A nanobody against an Algoriphagus ferredoxin subunit

The target was the ferredoxin subunit of 3-phenylpropionate/trans-cinnamate dioxygenase from Algoriphagus, or possibly one domain of it.

Target sequence: MKNFILPFPQTKLHEMFPEKEIRQVDLDGLKVGITRIGDEFFAFESTCPHRMTSLIPGDISEEKEVICPLHSYRFDLKTGAVKAGMCRELEIYPVEIVEEGLKISIPKVSN

The site took in strand residues Phe4 to Pro7, Arg23 to Leu27 and Lys103, helical residues Thr11, Lys12, Glu15 and Met16, and loop residues Phe8, Pro9, Phe17, Asp28, Glu99 and Glu100.

Starting nanobody: QVQLVESGGGLVQPGRSLRLSCAASGYIEGIIGMAWYRQAPGKQRELVASIVLWFRPAYADSVKGRFTISRDNGKNTVYLQMNSLKPEDTAVYYCNVHGYDYWGQGTQVTVSS

The predicted pose of the binder on its target:
């Protein structure tokens, strides 16, 4: 795993990541969606597995799912499991609040 | 190798201004964020201001409205403009690139009457 730290003041994390809004970052060429529900953060691949539509304009459900805007496929934010639809699981990335900001872990590409 | 050099610290009276600079030398692939931290004696280091790509600059509440972080396009240099300085701003200021893996030596800022 490769770790990235986005430096944000602890008291500003909620402002920078508004409730249930999806923000996109590019970590070493990987486009990652990030959302917050309460004090929890979730990071996931930003492209819907069904039709490769961006998940960034999608919605976050009360059941902690990301909802693809094209055909309303639903994916569990903790596990990536498909909750509505027929496709592969969504890739989920570990995210952790650390003293220096928000730490996100993505898979390494072996050379 | 990456080297970070902070400069611009000093002793100033309350209400005055200072501008800190952080110049990064060497090659840094894929910088997504740069930040200023400060550490007063006997206290934990705290994040003061940050610039993260795709986001607005972020500030600690204690400095918002008084400090401005900026970055020079085309150079690996970040600045911290500190206005209306207060004694509680006294600390060693550190710049950082890509989280905690790249630290400068710091620059002392002392605000006293």
């Amino acid at each position: 795993m490769k770790n990235f730290i986005l430096p944000f003041p602890q008291t500003k994390l909620h402002e920078m990541f508004p409730e249930k809004e999806i923000r996109q970052v590019d970590l070493d060429g990987l486009k990652v969606g990030i959302t917050r529900i309460g004090d929890e953060f979730f990071a996931f691949e930003s492209t819907c597995p069904h039709r490769m539509t961006s998940l960034i304009p999608g919605d976050i459900s009360e059941e902690k799912e990301v909802i693809c805007p094209l055909h309303s496929y639903r994916f569990d934010l903790k596990t990536g499991a498909v909750k509505a639809g027929m496709c592969r699981e969504l890739e989920i990335y570990p995210v952790e609040i650390v003293e220096e900001g928000l730490k996100i872990s993505i898979p390494k590409v072996s050379n | 190798q990456v080297q970070l050099v902070e400069s611009g610290g000093g002793l100033v009276q309350p209400g005055r201004s200072l501008r800190l600079s952080c110049a990064a030398s060497g090659y840094i692939e894929g910088i997504i964020g740069m930040a200023w931290y400060r550490q007063a004696p006997g206290k934990q280091r705290e994040l003061v201001a940050s610039i993260v790509l795709w986001f607005r600059p972020a500030y600690a509440d204690s400095v918002k409205g008084r400090f401005t972080i900026s970055r020079d396009n085309g150079k690996n240099t970040v600045y911290l403009q500190m206005n209306s300085l207060k004694p509680e701003d006294t600390a060693v200021y550190y710049c950082n690139v890509h989280g905690y893996d790249y630290w400068g030596q710091g620059t002392q800022v002392t605000v006293s009457s």

Numbering runs sequentially along each chain, without an antibody scheme. Every structure and binding outcome here was computed, and nothing was measured. Each mutant was made from the baseline, the best design up to that point, and mutated residues always belong to the binder. The starting nanobody could not be placed on the target with confidence.

1. The first mutant changed Ala35 to Leu in CDR1 and Arg56 to Met in CDR2, neither of which had reliable contacts. Judged against the baseline, the pair gave diminished predicted binding. Adding bulk and removing a charge left the binder unplaced, so no contact explained the loss.

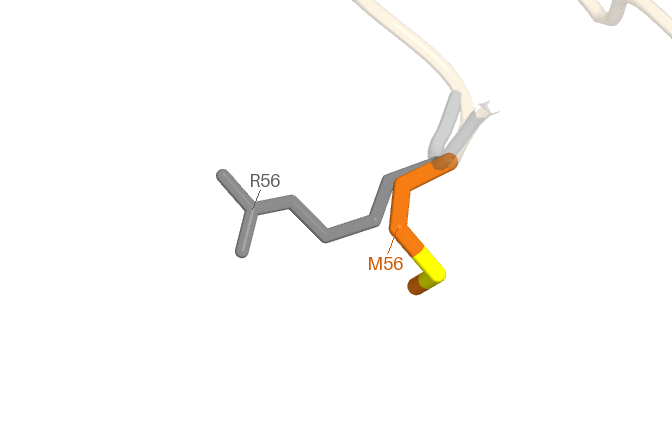
Arg56 to Met, with the old binder laid onto the new pose and no target residue near enough to draw; close-ups show old side chains gray, new ones orange and target residues blue. These views use one predicted model apiece and draw its polar contacts as dashes; the discussion ignores those that don't recur across predictions.

2. Phe55 to Leu in CDR2 came with His98 to Trp in CDR3, again at positions with no known partners. The model indicated a weaker interface. One aromatic ring was lost and another enlarged, but without a trustworthy pose neither could be blamed.

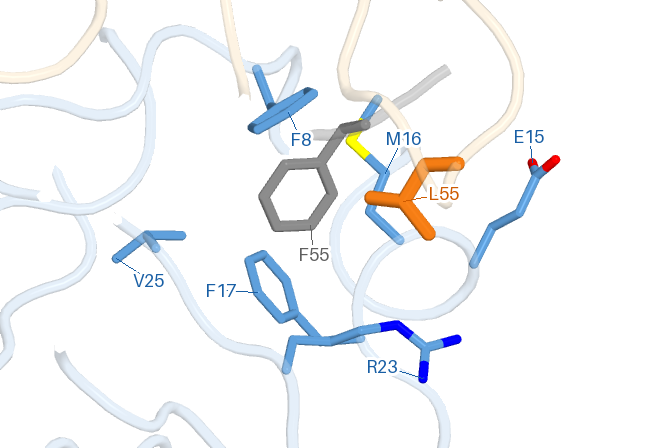
Phe55 to Leu, with target Phe8, Met16, Phe17, Arg23 and Val25.

3. Ser50 to Phe replaced a small CDR2 hydroxyl, whose contacts were undefined, with a large ring. The computed effect on binding was unfavorable. The pose remained uncertain, so crowding or the loss of a polar group could only be guessed at.

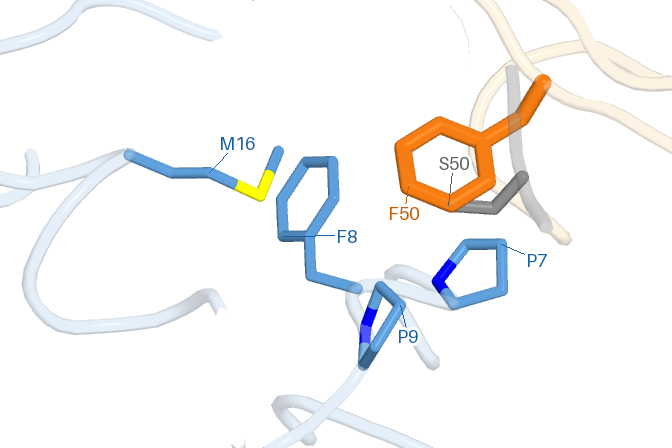
Ser50 to Phe, with target Pro7, Phe8, Pro9 and Met16.

4. Val52 to Phe and Trp54 to Tyr altered two CDR2 residues with no established contacts. In the screen, they were predicted to weaken binding. Redistributing aromatic bulk along the loop produced no credible complex to interpret.

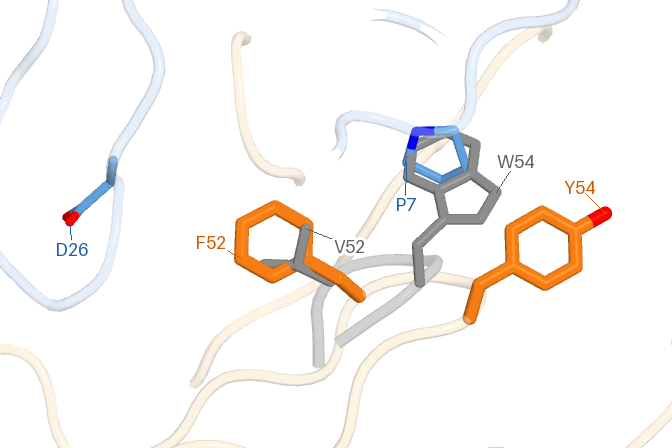
Val52 to Phe and Trp54 to Tyr, with the old binder laid onto the new pose, near target Pro7 and Asp26.

5. Ala35 to Arg in CDR1 was paired with Tyr59 to Phe in CDR2; neither had an assigned partner. With these mutations, expected binding went down, and the binder stayed unplaced. Both larger residues at position 35 had now lost, hinting at limited room, although neither was tested alone.

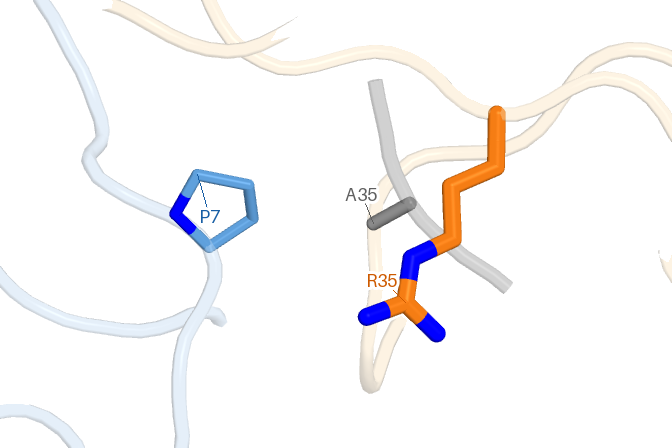
Ala35 to Arg, with target Pro7.

6. Val52 to Pro put a backbone constraint into CDR2, at a position still without defined contacts. Predicted association was disfavored relative to the baseline. Proline lacks an amide hydrogen and might have distorted the loop, but there was no reliable pose to check.

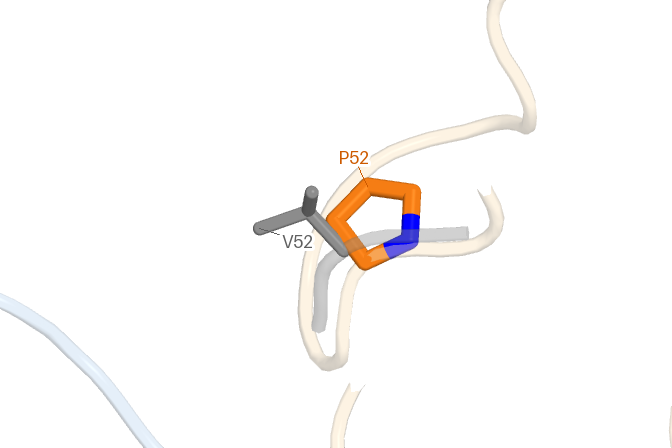
Val52 to Pro, with the old binder laid onto the new pose and no target residue near enough to draw.

7. Ile32 to Tyr and Gly33 to Ala changed neighboring CDR1 residues, neither with known contacts. Against the baseline, they conferred greatly improved predicted binding, and this mutant became the baseline. A defined pose emerged: Tyr32 lay against the target's Phe4, Leu6 and Leu27 and hydrogen-bonded to the backbone of its Ile5, while Ala33 rested on its Pro7. Tyrosine plausibly suited a strand edge that offered both greasy side chains and backbone polar groups, and alanine supplied a methyl for the proline ring. The credit could not be divided.

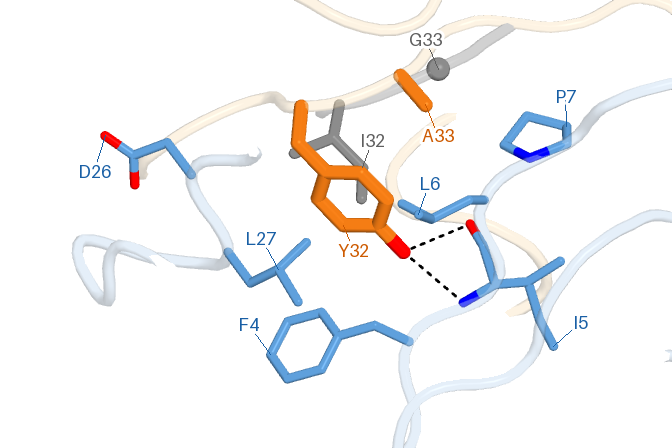
Ile32 to Tyr and Gly33 to Ala, with target Phe4, Ile5, Leu6, Pro7 and Leu27.

8. Gly30 to Ala and Tyr32 to Pro both fell in CDR1. Gly30 had grazed the target's Asp28, and Tyr32 had made the packing and hydrogen bond just described. The modelled interface was much weaker, and the binder could no longer be placed. Losing the tyrosine was the likelier cause, since proline offered neither its reach nor its hydroxyl.

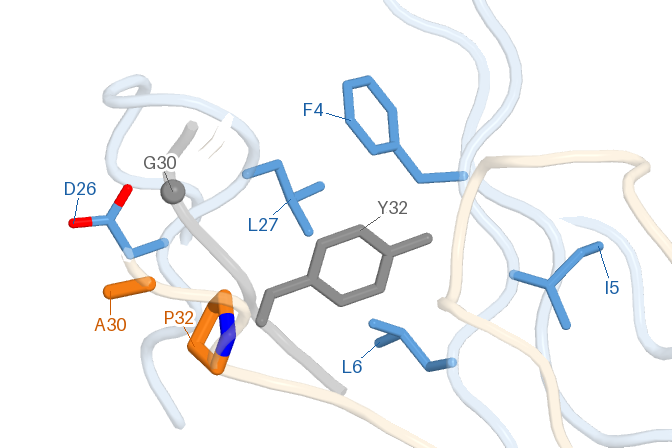
Tyr32 to Pro and Gly30 to Ala, laid onto the earlier design's pose, with target Phe4, Ile5, Leu6 and Leu27.

9. Gly30 to Asn in CDR1 and Gly99 to Thr in CDR3 replaced glycines that had brushed the target's Asp28 and Ile5, respectively. The predicted effect was unfavorable. Asn30 only skimmed target Gly29, and Thr99 target Asn3 and Ile5. Binder Tyr32 gained target Val25 but lost Phe4, Leu27 and its hydrogen bond to Ile5. New framework contacts, from Tyr37 to the backbone of target Glu100 and from Gln44 to target Glu99, apparently did not make up for disturbing the tyrosine.

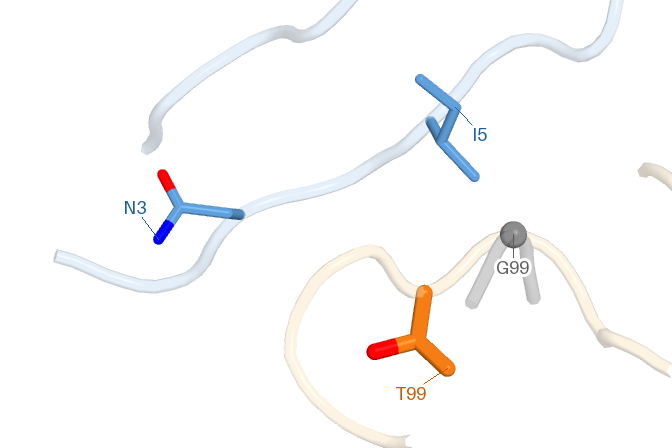
Gly99 to Thr, with target Asn3 and Ile5.

10. Leu53 to Ile and Phe55 to Tyr were conservative CDR2 mutations. Leu53 had made only glancing contact with the target's Asp26, whereas Phe55 had nestled among its Phe8, Met16, Phe17, Arg23 and Val25. The screen predicted far weaker binding, with no dependable pose. A hydroxyl may have been costly to bury in that largely apolar pocket, though branching at position 53 could also have strained the loop.

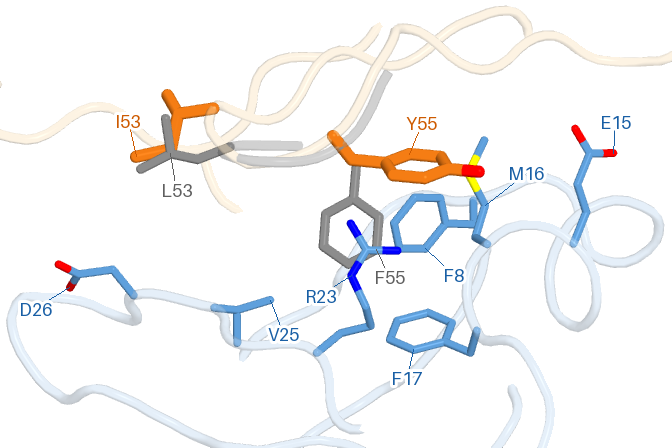
Phe55 to Tyr and Leu53 to Ile, laid onto the earlier design's pose, with target Phe8, Met16, Phe17, Arg23, Val25 and Asp26.

11. Tyr32 to Val in CDR1 was combined with Ser50 to Trp in CDR2. Tyr32 had gripped the target's Phe4 to Leu6 strand and Leu27, and Ser50 had sat against its Pro7, hydrogen-bonding to the backbone. Expected binding dropped sharply and the pose dissolved. Either mutation could have sufficed: valine was probably too short, and tryptophan, like phenylalanine earlier, probably too large.

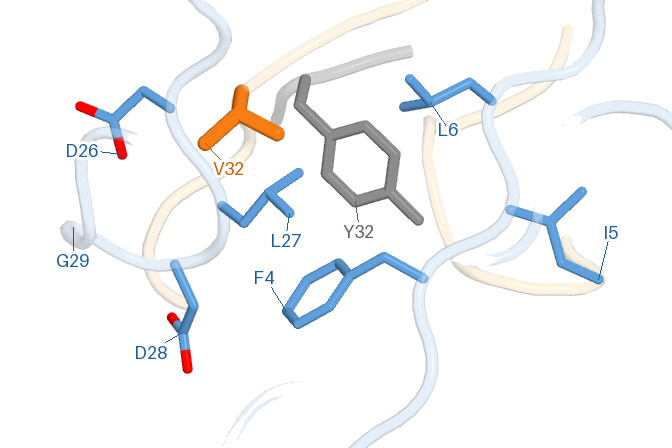
Tyr32 to Val, with target Phe4, Ile5, Leu6 and Leu27.

12. Val52 to Ile and Pro57 to Glu were both in CDR2, where Val52 had packed against the target's Pro7 and Phe8, and Pro57 had just reached its Met16. Predicted association was strongly disfavored, and the pose shifted. Ile52 met target Phe8 and Met16, while Glu57 found no lasting partner. Binder Trp54 moved onto target Phe8, Phe17 and Val25, giving up its backbone hydrogen bond to Arg23. Binder Tyr32 lost target Phe4 and its bond to Ile5. Extra bulk or loss of the proline may have pushed the loop out of register.

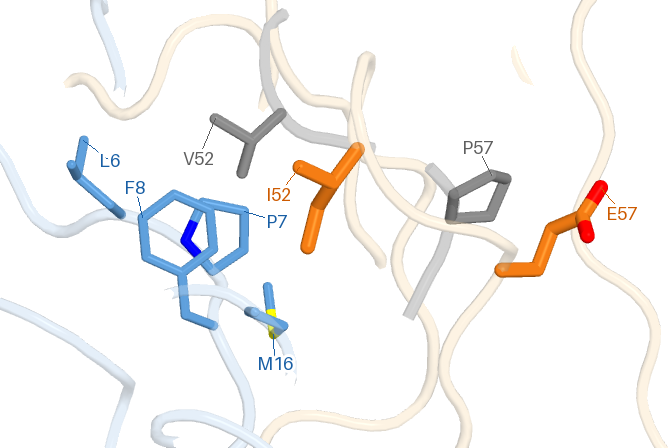
Val52 to Ile and Pro57 to Glu, with target Leu6, Pro7, Phe8 and Met16.

13. Pro57 to Val in CDR2 came with Tyr100 to Met in CDR3. The proline had lightly touched the target's Met16, and the tyrosine had leaned on its Ile5 and Glu100. Compared with the baseline, predicted binding was greatly diminished, and no reliable pose survived. Trading two rings for more mobile residues may have cost both loop shape and packing.

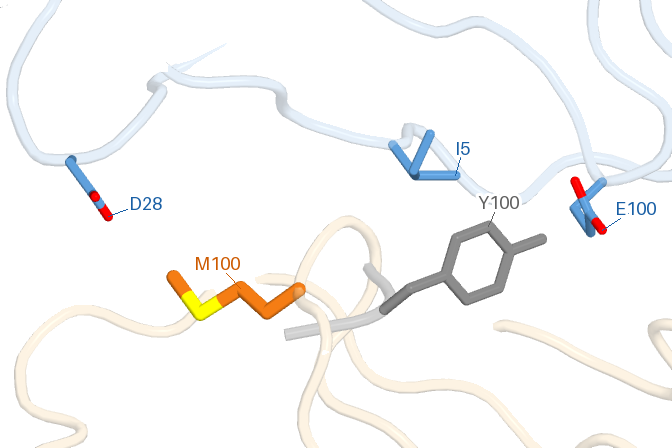
Tyr100 to Met, laid onto the earlier design's pose, with target Ile5, Asp28 and Glu100.

14. Gly30 to Lys in CDR1 and His98 to Asn in CDR3 replaced residues that had each grazed the target's Asp28. The model left the strength of the interface about unchanged, and the baseline was kept. Lys30 brushed target Asp26, Asp28 and Gly29 without forming a salt bridge, and Asn98 brushed target Ile5. Such marginal contacts presumably contributed little.

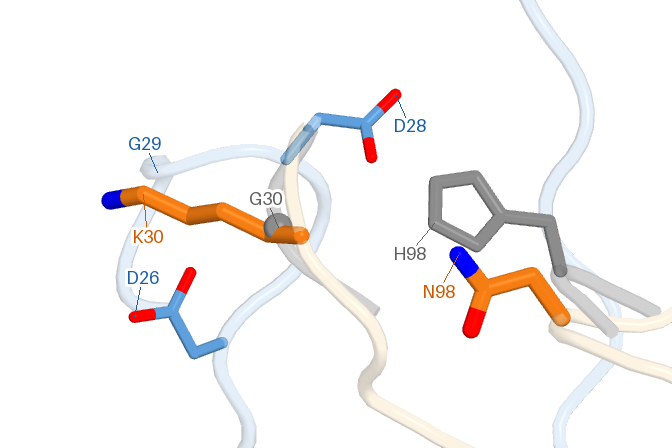
Gly30 to Lys and His98 to Asn, with target Asp26, Asp28 and Gly29.

15. Trp54 to Gly removed a large side chain from CDR2, where the residue had hydrogen-bonded through its backbone to the target's Arg23. The computed effect was favorable, and the mutation was carried forward. Gly54 kept that bond, and binder His98 gained packing against target Ile5. The indole had apparently been dispensable, and glycine may have let the turn beside Phe55 relax.

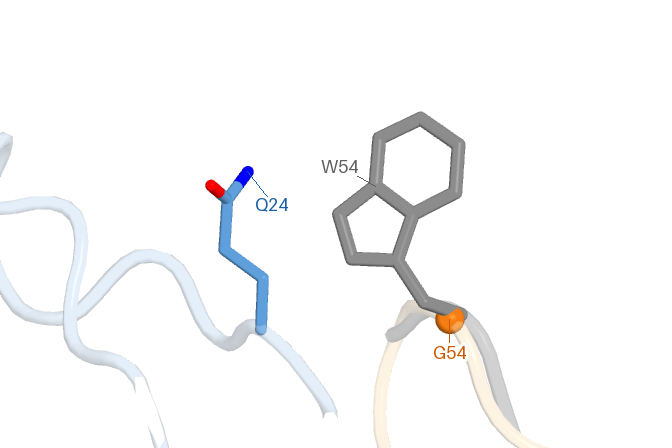
Trp54 to Gly, with target Gln24.

16. Gly30 to Asn in CDR1 was paired with His98 to Asn in CDR3. In this baseline Gly30 had no persistent contact, while His98 lay against the target's Ile5 and Pro7. The screen predicted stronger binding, and both mutations were kept. Asn30 packed against target Asp28, and Asn98 had no stable partner. Binder Val52 gained target Leu6, and binder Tyr100 picked up target Ile5 as Tyr32 stopped packing on it. The gain may have come from this resettling. Each asparagine had already appeared in a mutant that did not improve, so the benefit seemed to depend on the pairing or on Gly54.

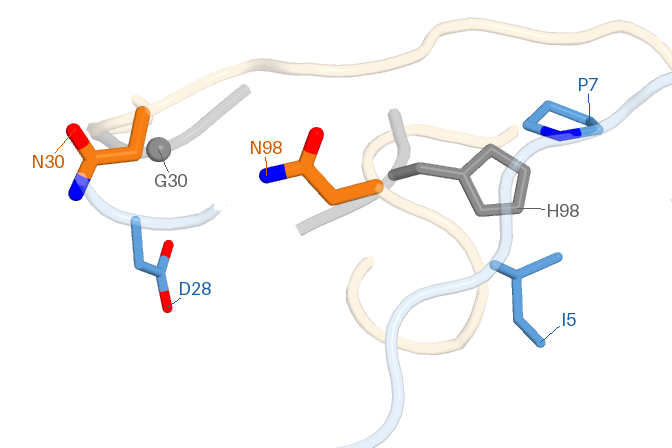
His98 to Asn and Gly30 to Asn, with target Ile5, Pro7 and Asp28.

17. Pro57 to Leu changed a CDR2 residue at the fringe of the target's Met16. With this mutation, expected binding went down. Leu57 still only grazed Met16, but its neighbors rearranged. Binder Arg56 and Ala58 gained target Phe8, and binder Tyr100 hydrogen-bonded to target Glu100. However, Val52 left target Pro7, Phe55 left target Met16, and Arg56 lost its salt bridge to target Glu15. The proline probably held CDR2 in shape, consistent with the losses in the mutants carrying Glu or Val there.

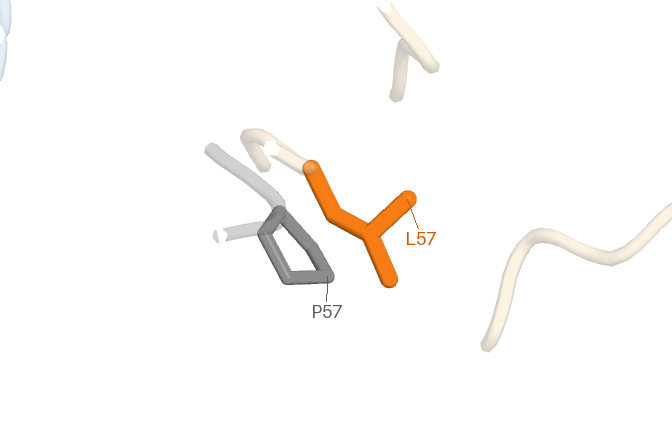
Pro57 to Leu, with no target residue near enough to draw.

The best design was mutant 16, carrying Gly30 to Asn, Ile32 to Tyr, Gly33 to Ala, Trp54 to Gly and His98 to Asn. It had a confident modelled interface and was predicted to bind far better than the start.

Final nanobody: QVQLVESGGGLVQPGRSLRLSCAASGYIENIYAMAWYRQAPGKQRELVASIVLGFRPAYADSVKGRFTISRDNGKNTVYLQMNSLKPEDTAVYYCNVNGYDYWGQGTQVTVSS

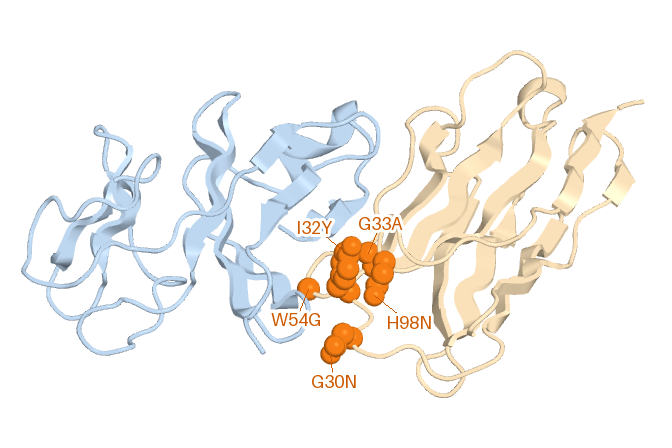
The final complex, with the target pale blue, the binder pale orange and side chains that differ from the start as orange spheres.

The predictions favored two aromatic anchors on the binder: Tyr32, for target Phe4, Leu6, Leu27 and the Ile5 backbone, and Phe55, for the pocket of target Phe8, Met16, Phe17, Arg23 and Val25. Around target Pro7 they favored small side chains, namely Ala33, Ala35, Val52 and a hydrogen-bonding Ser50, with framework Leu47 covering target Pro7 to Pro9. Gly54 and Pro57 appeared to serve the shape of CDR2.

At the rim, binder Arg56 paired with target Glu15, and binder Asp61 with target Lys12 and Thr11, although binder Lys64 sat near that same lysine, a possible repulsion that went untested. Binder Asn30, Tyr37 and Tyr100 rested on target Asp28, Glu100 and Ile5, respectively, and Asn30 was favored only alongside Asn98.

The predictions argued against bulk at binder positions 35, 50 and 52, against replacing either anchor or Pro57, and against gaining peripheral contacts at the expense of Tyr32's hold. Of these warnings, only those for positions 50 and 57 had support from a single mutation to a larger residue; the rest were inferred from pairs.